Side-chain swaps in an antibody against a Streptomyces hydrolase

The target is an alpha/beta hydrolase from Streptomyces, possibly one domain of a larger protein. The site spans its N-terminal strands and neighboring loops and helices, mixing hydrophobic patches with charged residues, especially arginines.

Target sequence: MATEVVVTAGLRYGPGGKLMDVYRPTGTPGPAPVVLLWHGRGPDERDVLAPVARAAAELGVLVLVPDWRPDAPDGGRTHLMESAAFVRQRVAGLGGDPGRVVLAGWSRGGKAAVGSR

Starting antibody Fv: VH: EVQLVESGPALVKPTQTLTLTCSFSGFSLSTSGLDISWIRQPPGKALEWLALIQFGEDDDYITYSSSLKTRLTISKDTSKSQVVLTMTNMDPVDTATYYCARLSEDSLTLILMFDLWGRGTLVTVSS VL: QPVLTQPPSASGTPGQRVTISCSGSSSNIGSSEVSWYQQVPGTAPKLLIYGNSNRPSGVPDRFSGSKSATSASLAISGLQSEDEADYYCAAVDFSLPRQRVFGGGTKLTVL

The predicted pose of the binder on its target:
């Protein structure tokens, strides 16, 4: 049986006002492993990854999916860095294990995640 | 004291555009991080969510009720500490008390909730 | 039709325990935290429960909330005459752009 997933929608993650959705596995003991999942392609496309994020959360992973703007003047770097800072600061309160955090990206977001290690 | 106060006309004729204002006070810092929603209640009936605006310094997010989105516009005027809702083509079925409410997050769990409501303003749509 | 279904009325006598149900679907209660609002007649709604079961400051501990699968429940123990009010559940529905939805409301009468 897949883990039940509860979604917290529309959390602000930085002073610029960008939002993220958090996919929380429920019923699992202890803090969950964490994935910060950056969308690719177009601006503010967190909804595109909802099926992937839900599927990962059903396996017991806490998934955070921020909106970000690859079309911003800095290519979205500030948004991505603010989303990573949010995870470092808040993920324990969301039921995530701060010692088990993976940055992941789809297409353009994947390149950014590899580069930020 | 943090407060929300709705204002607008008590009477609107069918087909007219309703404009409602939610005035907020007692917020000591910038309005980035303020989330305001409009919710209405026809007499004797259930609450109905209309719109949400989530403020940021650079970006605002706006979400509308899917059934009413073609008739609704929500905006902010930070110089006046106000959120404005416009609803076009009013009909007698739109007679309701209109509330503005703050959407807030719990500081520990980040769960979102409507924790502050205005007193509401009754809008009657009639010839 | 409200997306979330509540019984239109409930009743109890002082001191009893009363429960109010809220039925939804996998796209709303099954995927969202549930909140509850109390509305005393002639007044604005007031937050009663958030995050399925959390009470904000100032709400008596005789109010409790729970959620299982696609349903939520508000329980009021030690019923008092001032509990006579309308009660609304609320959630987020994910089947369309993030829609915030309310139940149809339950009028609680204290006999």
């Amino acid at each position: 049986m897949a883990t039940e997933v509860v979604v917290t929608a529309g959390l602000r993650y930085g002073p610029g006002g960008k939002l993220m959705d958090v996919y929380r596995p429920t019923g699992t003991p202890g803090p969950a492993p964490v994935v910060l999942l950056w969308h690719g392609r177009g601006p503010d496309e967190r909804d595109v990854l909802a099926p992937v994020a839900r599927a990962a959360a059903e396996l017991g992973v806490l998934v955070l999916v921020p909106d970000w703007r690859p079309d911003a003047p800095d290519g979205g770097r500030t948004h991505l860095m603010e989303s990573a800072a949010f995870v470092r600061q808040r993920v324990a309160g969301l039921g995530g294990d701060p010692g088990r955090v993976v940055l992941a990206g789809w297409s353009r977001g994947g390149k950014a995640a590899v580069g930020s290690r | 004291e943090v407060q929300l106060v709705e204002s607008g006309p008590a009477l609107v004729k069918p087909t007219q555009t309703l404009t409602l204002t939610c005035s907020f006070s007692g917020f000591s810092l910038s309005t980035s991080g303020l989330d305001i929603s409009w919710i209405r209640q026809p007499p004797g009936k259930a609450l109905e969510w209309l719109a949400l605006i989530q403020f940021g310094e650079d970006d605002d997010y706006i979400t509308y009720s899917s059934s009413l989105k073609t008739r609704l516009t929500i905006s902010k005027d930070t110089s006046k500490s106000q959120v404005v809702l416009t609803m076009t083509n009013m009909d007698p079925v739109d007679t309701a008390t209109y509330y503005c409410a703050r959407l807030s997050e719990d500081s520990l769990t980040l769960i979102l909730m409507f924790d502050l409501w205005g007193r509401g303003t009754l809008v009657t749509v009639s010839s | 039709q409200p997306v979330l279904t509540q019984p239109p009325s409930a009743s109890g006598t002082p001191g009893q325990r009363v429960t109010i149900s809220c039925s939804g679907s996998s796209s709303n209660i099954g995927s969202s935290e549930v909140s509850w609002y109390q509305q005393v007649p002639g007044t604005a709604p007031k937050l009663l429960i958030y995050g399925n079961s959390n009470r904000p400051s100032g709400v008596p501990d005789r109010f409790s909330g729970s959620k299982s699968a696609t349903s939520a429940s508000l329980a009021i123990s030690g019923l008092q005459s001032e509990d006579e009010a309308d009660y609304y559940c609320a959630a987020v529905d994910f089947s369309l752009p993030r829609q915030r939805v309310f139940g149809g409301g339950t009028k609680l009468t204290v006999l």

H: and L: mark the binder's heavy and light chains, each numbered sequentially; unprefixed residues belong to the target. All structures and outcomes here are computed predictions, unverified by experiment. Each variant is built on, and compared with, the best design so far, called the parent.

In our computational screen, H:p.Leu112Trp with L:p.Phe94Leu is predicted to weaken binding greatly. In the parent, H:Leu112 rests against Leu11, and L:Phe94 covers Val7 and Ala9. The variant cannot be placed reliably, so crowding by tryptophan and poorer coverage by leucine are only guesses.

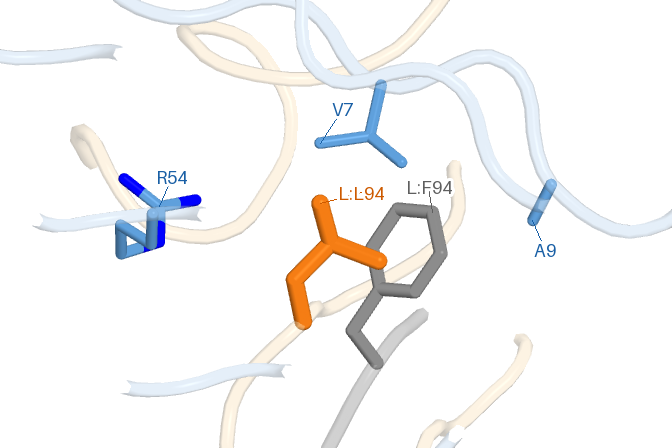
L:p.Phe94Leu near Val7, Ala9 and Arg54, with the old side chain gray, the new one orange and target residues blue. Throughout, dashed lines are the polar contacts of just the one model drawn; a bond that most other predictions lack is treated as absent in the text.

Here is the prediction for the H:p.Glu105Lys and H:p.Ser107Glu variant: it binds the target better. H:Glu107 forms a salt bridge with Arg90, where serine makes a backbone hydrogen bond. H:Lys105 packs against Leu11, which glutamate only grazes, although it puts positive charge near Arg90 and H:Leu112 loses its own Leu11 packing. The gains plausibly outweigh these costs, and both swaps enter the parent.

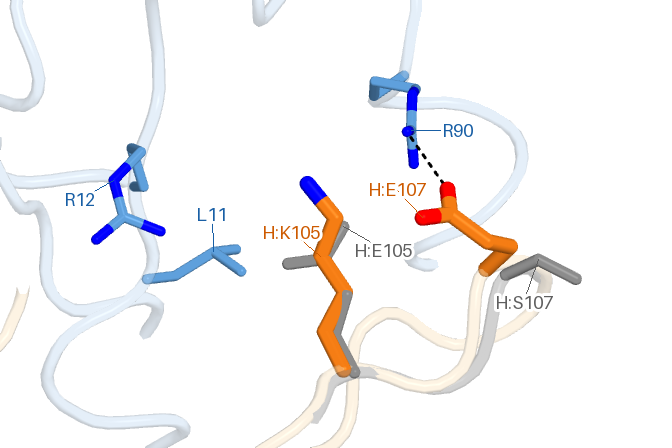
H:p.Glu105Lys and H:p.Ser107Glu beside Leu11, Arg12 and Arg90.

With H:p.Asp35Gly, H:p.Glu107Thr and L:p.Phe94Tyr in place, the binder is expected to fall far short of the parent. No trustworthy complex emerges. Glycine and threonine cannot keep the parent's salt bridges to Arg12 and Arg90, which seems more costly than adding a hydroxyl to the ring over Val7 and Ala9.

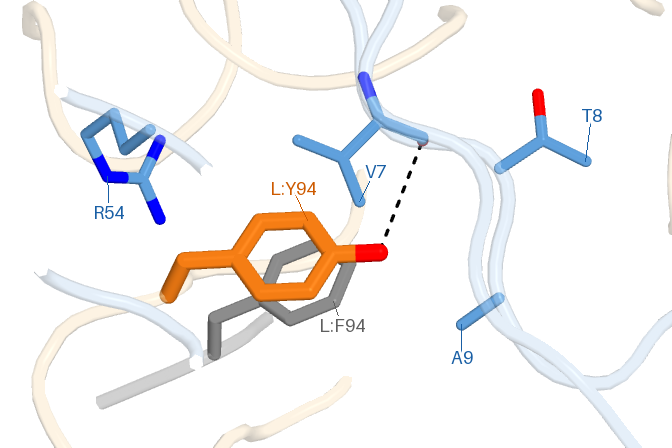
L:p.Phe94Tyr beside Val7, Thr8, Ala9 and Arg54.

After H:p.Gln54Phe, the binder likely binds much more loosely, the model predicts. The parent's glutamine hydrogen-bonds to the backbone of Gly10. The new geometry is uncertain, but a phenyl ring cannot supply that bond and may be too bulky here.

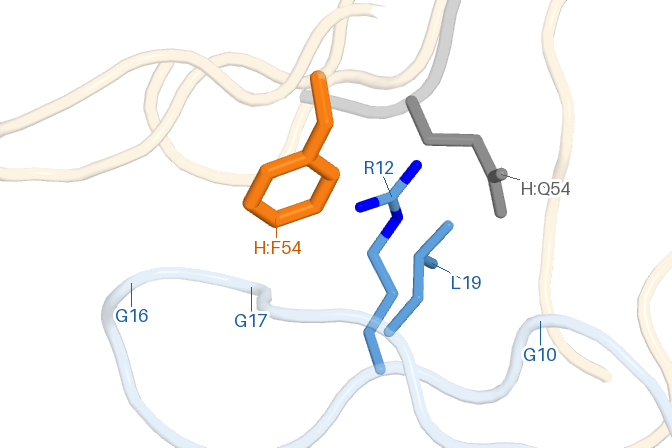
H:p.Gln54Phe among Gly10, Arg12, Gly16 and Leu19.

After H:p.Asp35Gly, H:p.Leu112Met and L:p.Phe94Trp, the modelled binder holds on far more loosely than the parent does. It finds no dependable position. Glycine removes the Arg12 salt bridge, tryptophan enlarges the ring against Val7 and Ala9, and methionine replaces a leucine that only brushes Ala9 through Leu11. Their effects cannot be separated.

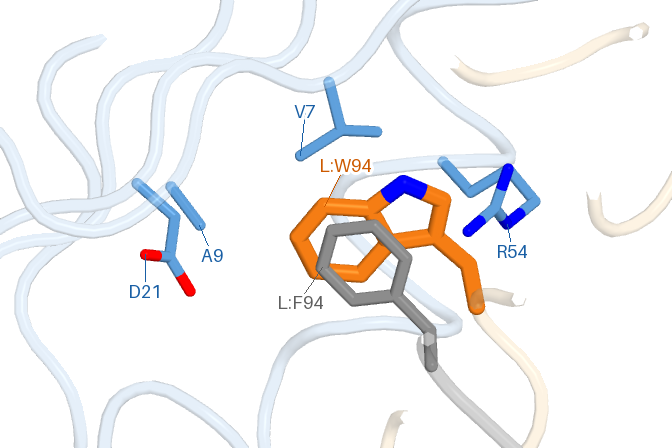
L:p.Phe94Trp near Val7, Ala9, Asp21 and Arg54.

In our screen, H:p.Asp35Tyr is predicted to weaken binding sharply. Tyrosine's contacts are unresolved, but this swap stands alone, so the position itself matters. Losing the charge that pairs with Arg12, adding a large ring, or both could be responsible.

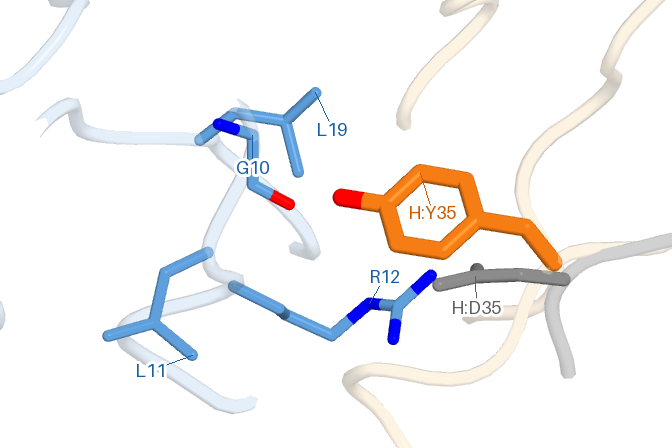
H:p.Asp35Tyr laid onto the parent's pose, near Gly10, Leu11, Arg12 and Leu19.

For the H:p.Tyr61Arg and L:p.Ser32Leu variant, the prediction is this: it binds the target far worse. In the parent, H:Tyr61 lies against Lys18 and Leu19 and hydrogen-bonds to Asp67, while L:Ser32 skims Val6 and Val7. Arginine gives up the aromatic ring and might be repelled by Lys18, though there is no reliable structure to show it.

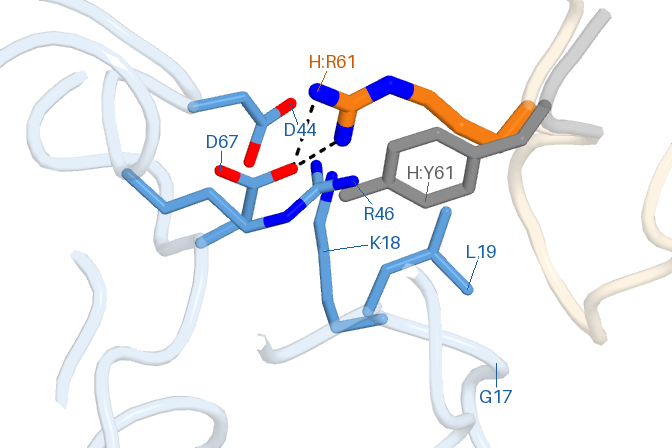
H:p.Tyr61Arg among Lys18, Leu19, Asp44, Arg46 and Asp67.

With H:p.Phe55Ile in place, the modelled binder appears to outbind the parent. Either residue makes a backbone hydrogen bond to Arg12, so the direct contacts do not explain the gain. Nearby, H:Glu57 moves its backbone bond from Gly16 to Pro15, H:Asp58 takes over the Gly16 contacts, and H:Gly33 loses a bond to Arg12. The smaller, branched side chain may let the loop settle better. The swap is carried forward.

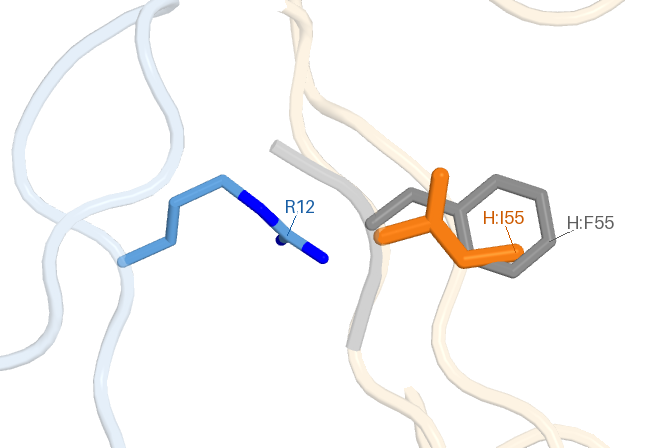
H:p.Phe55Ile next to Arg12.

After H:p.Gln54Lys, H:p.Gly56Ser and H:p.Leu110Asp, the binder is expected to bind much more loosely. Its placement is unclear. In the parent, H:Leu110 nestles among Leu11, Phe86, Arg90 and Leu94, a largely hydrophobic patch where burying a carboxylate should be costly. Lysine could also disturb glutamine's contacts with Gly10 and Leu19, and serine could restrict the loop passing Pro15 and Gly16.

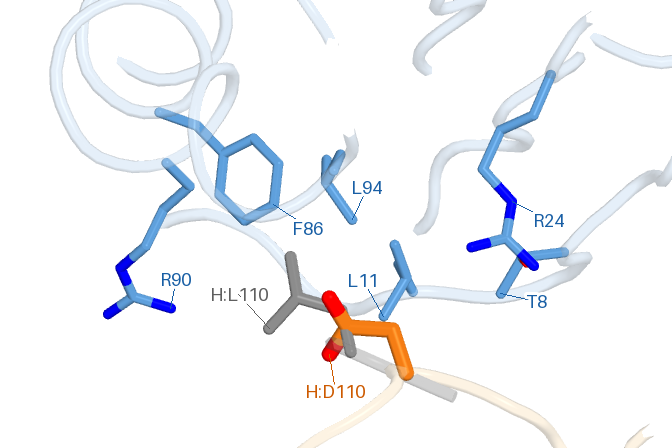
H:p.Leu110Asp among Leu11, Phe86, Arg90 and Leu94.

After H:p.Asp58Trp, H:p.Lys105Gln and L:p.Phe94Tyr, the binder is predicted to hold on more tightly than the parent does. H:Trp58 trades aspartate's Gly16 contacts for packing against Arg69, Ala72 and His79, a surface suited to a broad ring. Its neighbors let go of Pro15 and Gly16, and H:Asp59 pairs with Arg69, though it also approaches the like-charged Asp44.

H:Gln105 keeps the Leu11 packing, removes the positive charge near Arg90, and lies against Arg12 while hydrogen-bonding to its backbone. L:Tyr94 still covers Val7 and Ala9 and adds a hydrogen bond to the Val7 backbone. Any of these could contribute, and all three swaps join the parent.

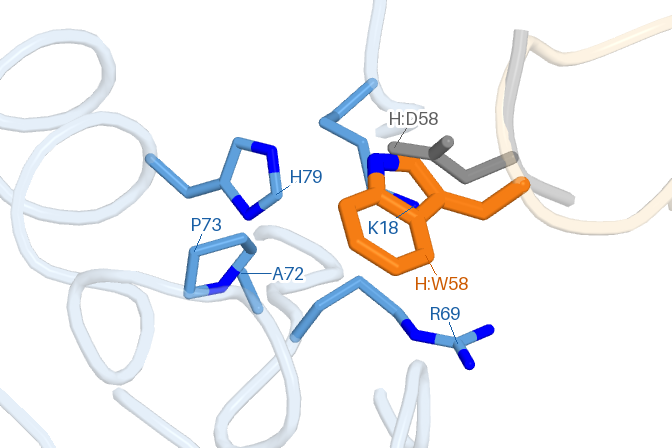
H:p.Asp58Trp near Arg69, Ala72 and His79, with the old binder laid onto the new pose.

In our screen, H:p.Leu34Trp with H:p.Asp35Glu is predicted to weaken binding greatly. The parent's leucine only grazes Arg12, while its aspartate forms the salt bridge; neither replacement keeps a stable contact. The binder shifts, and H:Ile55 loses its bond to Arg12. Negative charge alone may not suffice, although the tryptophan could equally be the cause.

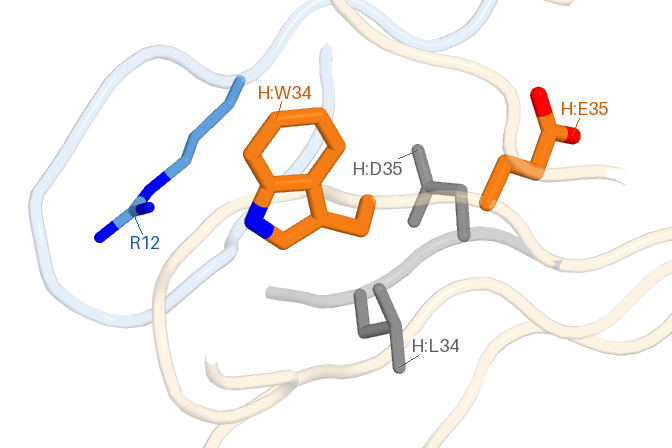
H:p.Leu34Trp and H:p.Asp35Glu beside Arg12.

Here is the computed result for the H:p.Leu112Trp and L:p.Gly30Arg variant: it binds far worse. L:Arg30 packs against Glu4, which glycine hardly reaches, but H:Trp112 loses leucine's contact with Gly10 and finds no lasting substitute. H:Tyr61 also parts from Asp47, and H:Gln105 stops packing against Arg12. New contacts from H:Gly33 and H:Glu57 apparently do not compensate.

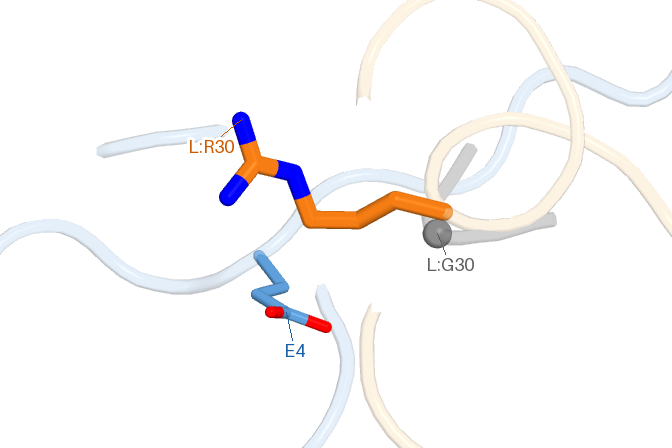
L:p.Gly30Arg next to Glu4.

With H:p.Asp35Glu, H:p.Leu108Ala and H:p.Leu110Ile in place, the binder is predicted to underperform the parent by a wide margin. H:Glu35 again lacks the Arg12 salt bridge, and the binder again shifts. H:Ala108 loses the backbone bond to Arg90, while H:Ile110 keeps Phe86, Arg90 and Leu94 but misses Leu11. The repeated shift suggests glutamate is too long at H:35, though no variant tests it alone.

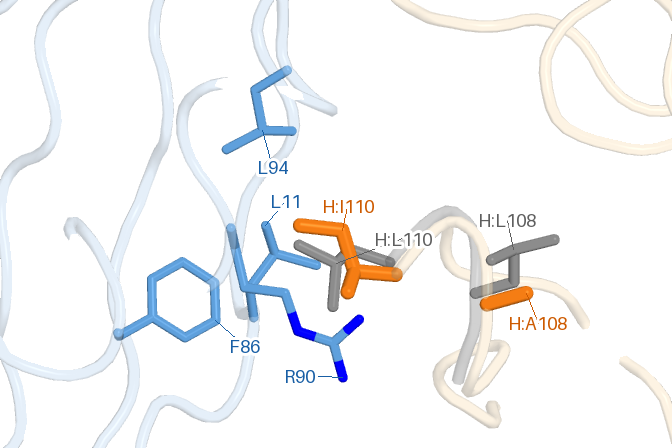
H:p.Leu108Ala and H:p.Leu110Ile near Leu11, Phe86, Arg90 and Leu94.

After H:p.Leu108Phe, the binder is expected to bind about as before. Both residues make a backbone hydrogen bond to Arg90, so the ring seems to add little. The parent stays unchanged.

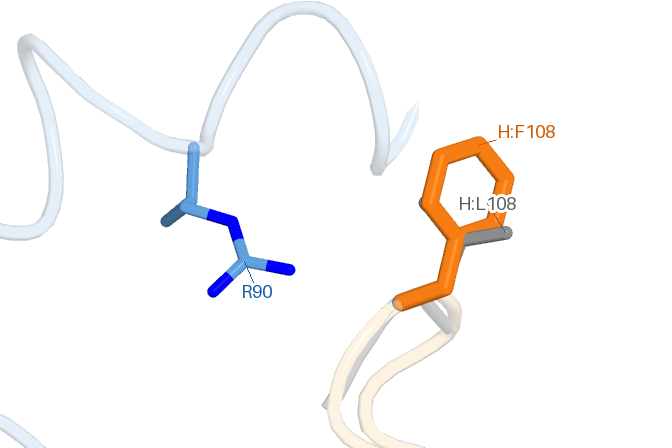
H:p.Leu108Phe next to Arg90.

The best design overall carries H:p.Phe55Ile, H:p.Asp58Trp, H:p.Glu105Gln, H:p.Ser107Glu and L:p.Phe94Tyr. It is predicted to bind far better than the starting antibody, with a confidently modelled interface.

Final sequence: VH: EVQLVESGPALVKPTQTLTLTCSFSGFSLSTSGLDISWIRQPPGKALEWLALIQIGEWDDYITYSSSLKTRLTISKDTSKSQVVLTMTNMDPVDTATYYCARLSQDELTLILMFDLWGRGTLVTVSS VL: QPVLTQPPSASGTPGQRVTISCSGSSSNIGSSEVSWYQQVPGTAPKLLIYGNSNRPSGVPDRFSGSKSATSASLAISGLQSEDEADYYCAAVDYSLPRQRVFGGGTKLTVL

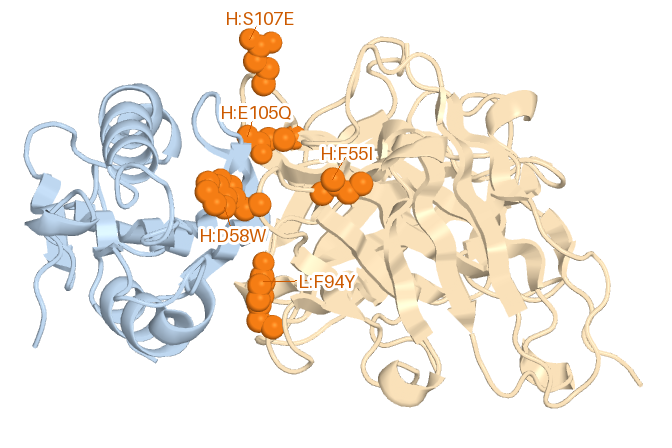
The final complex, with the target pale blue, the binder pale orange and side chains that differ from the start as orange spheres.

The predictions favor a binder that pairs with the target's charges and exposed backbone. That means a short acid at H:35 for Arg12, glutamine at H:54 for the Gly10 backbone, and a neutral polar side chain at H:105 for the Arg12 backbone. H:Glu107 and H:Leu108 end up meeting Arg90 through backbone bonds, so the need for an acid at H:107 is uncertain. L:Glu33 pairs with Arg24, and L:Arg98 with Asp21 and Asp47, though neither is tested by a swap.

For packing, the predictions favor leucine at H:110 in the Leu11, Phe86 and Leu94 patch, tryptophan at H:58 against Arg69, Ala72 and His79, tyrosine at H:61 by Leu19 and Asp47, and tyrosine at L:94 over Val7 and Ala9. They prefer isoleucine to phenylalanine at H:55. They argue most directly against aromatic rings at H:35 and H:54. Combined swaps also caution against glycine or glutamate at H:35, a charge at H:54, H:61 or H:110, and tryptophan at H:112.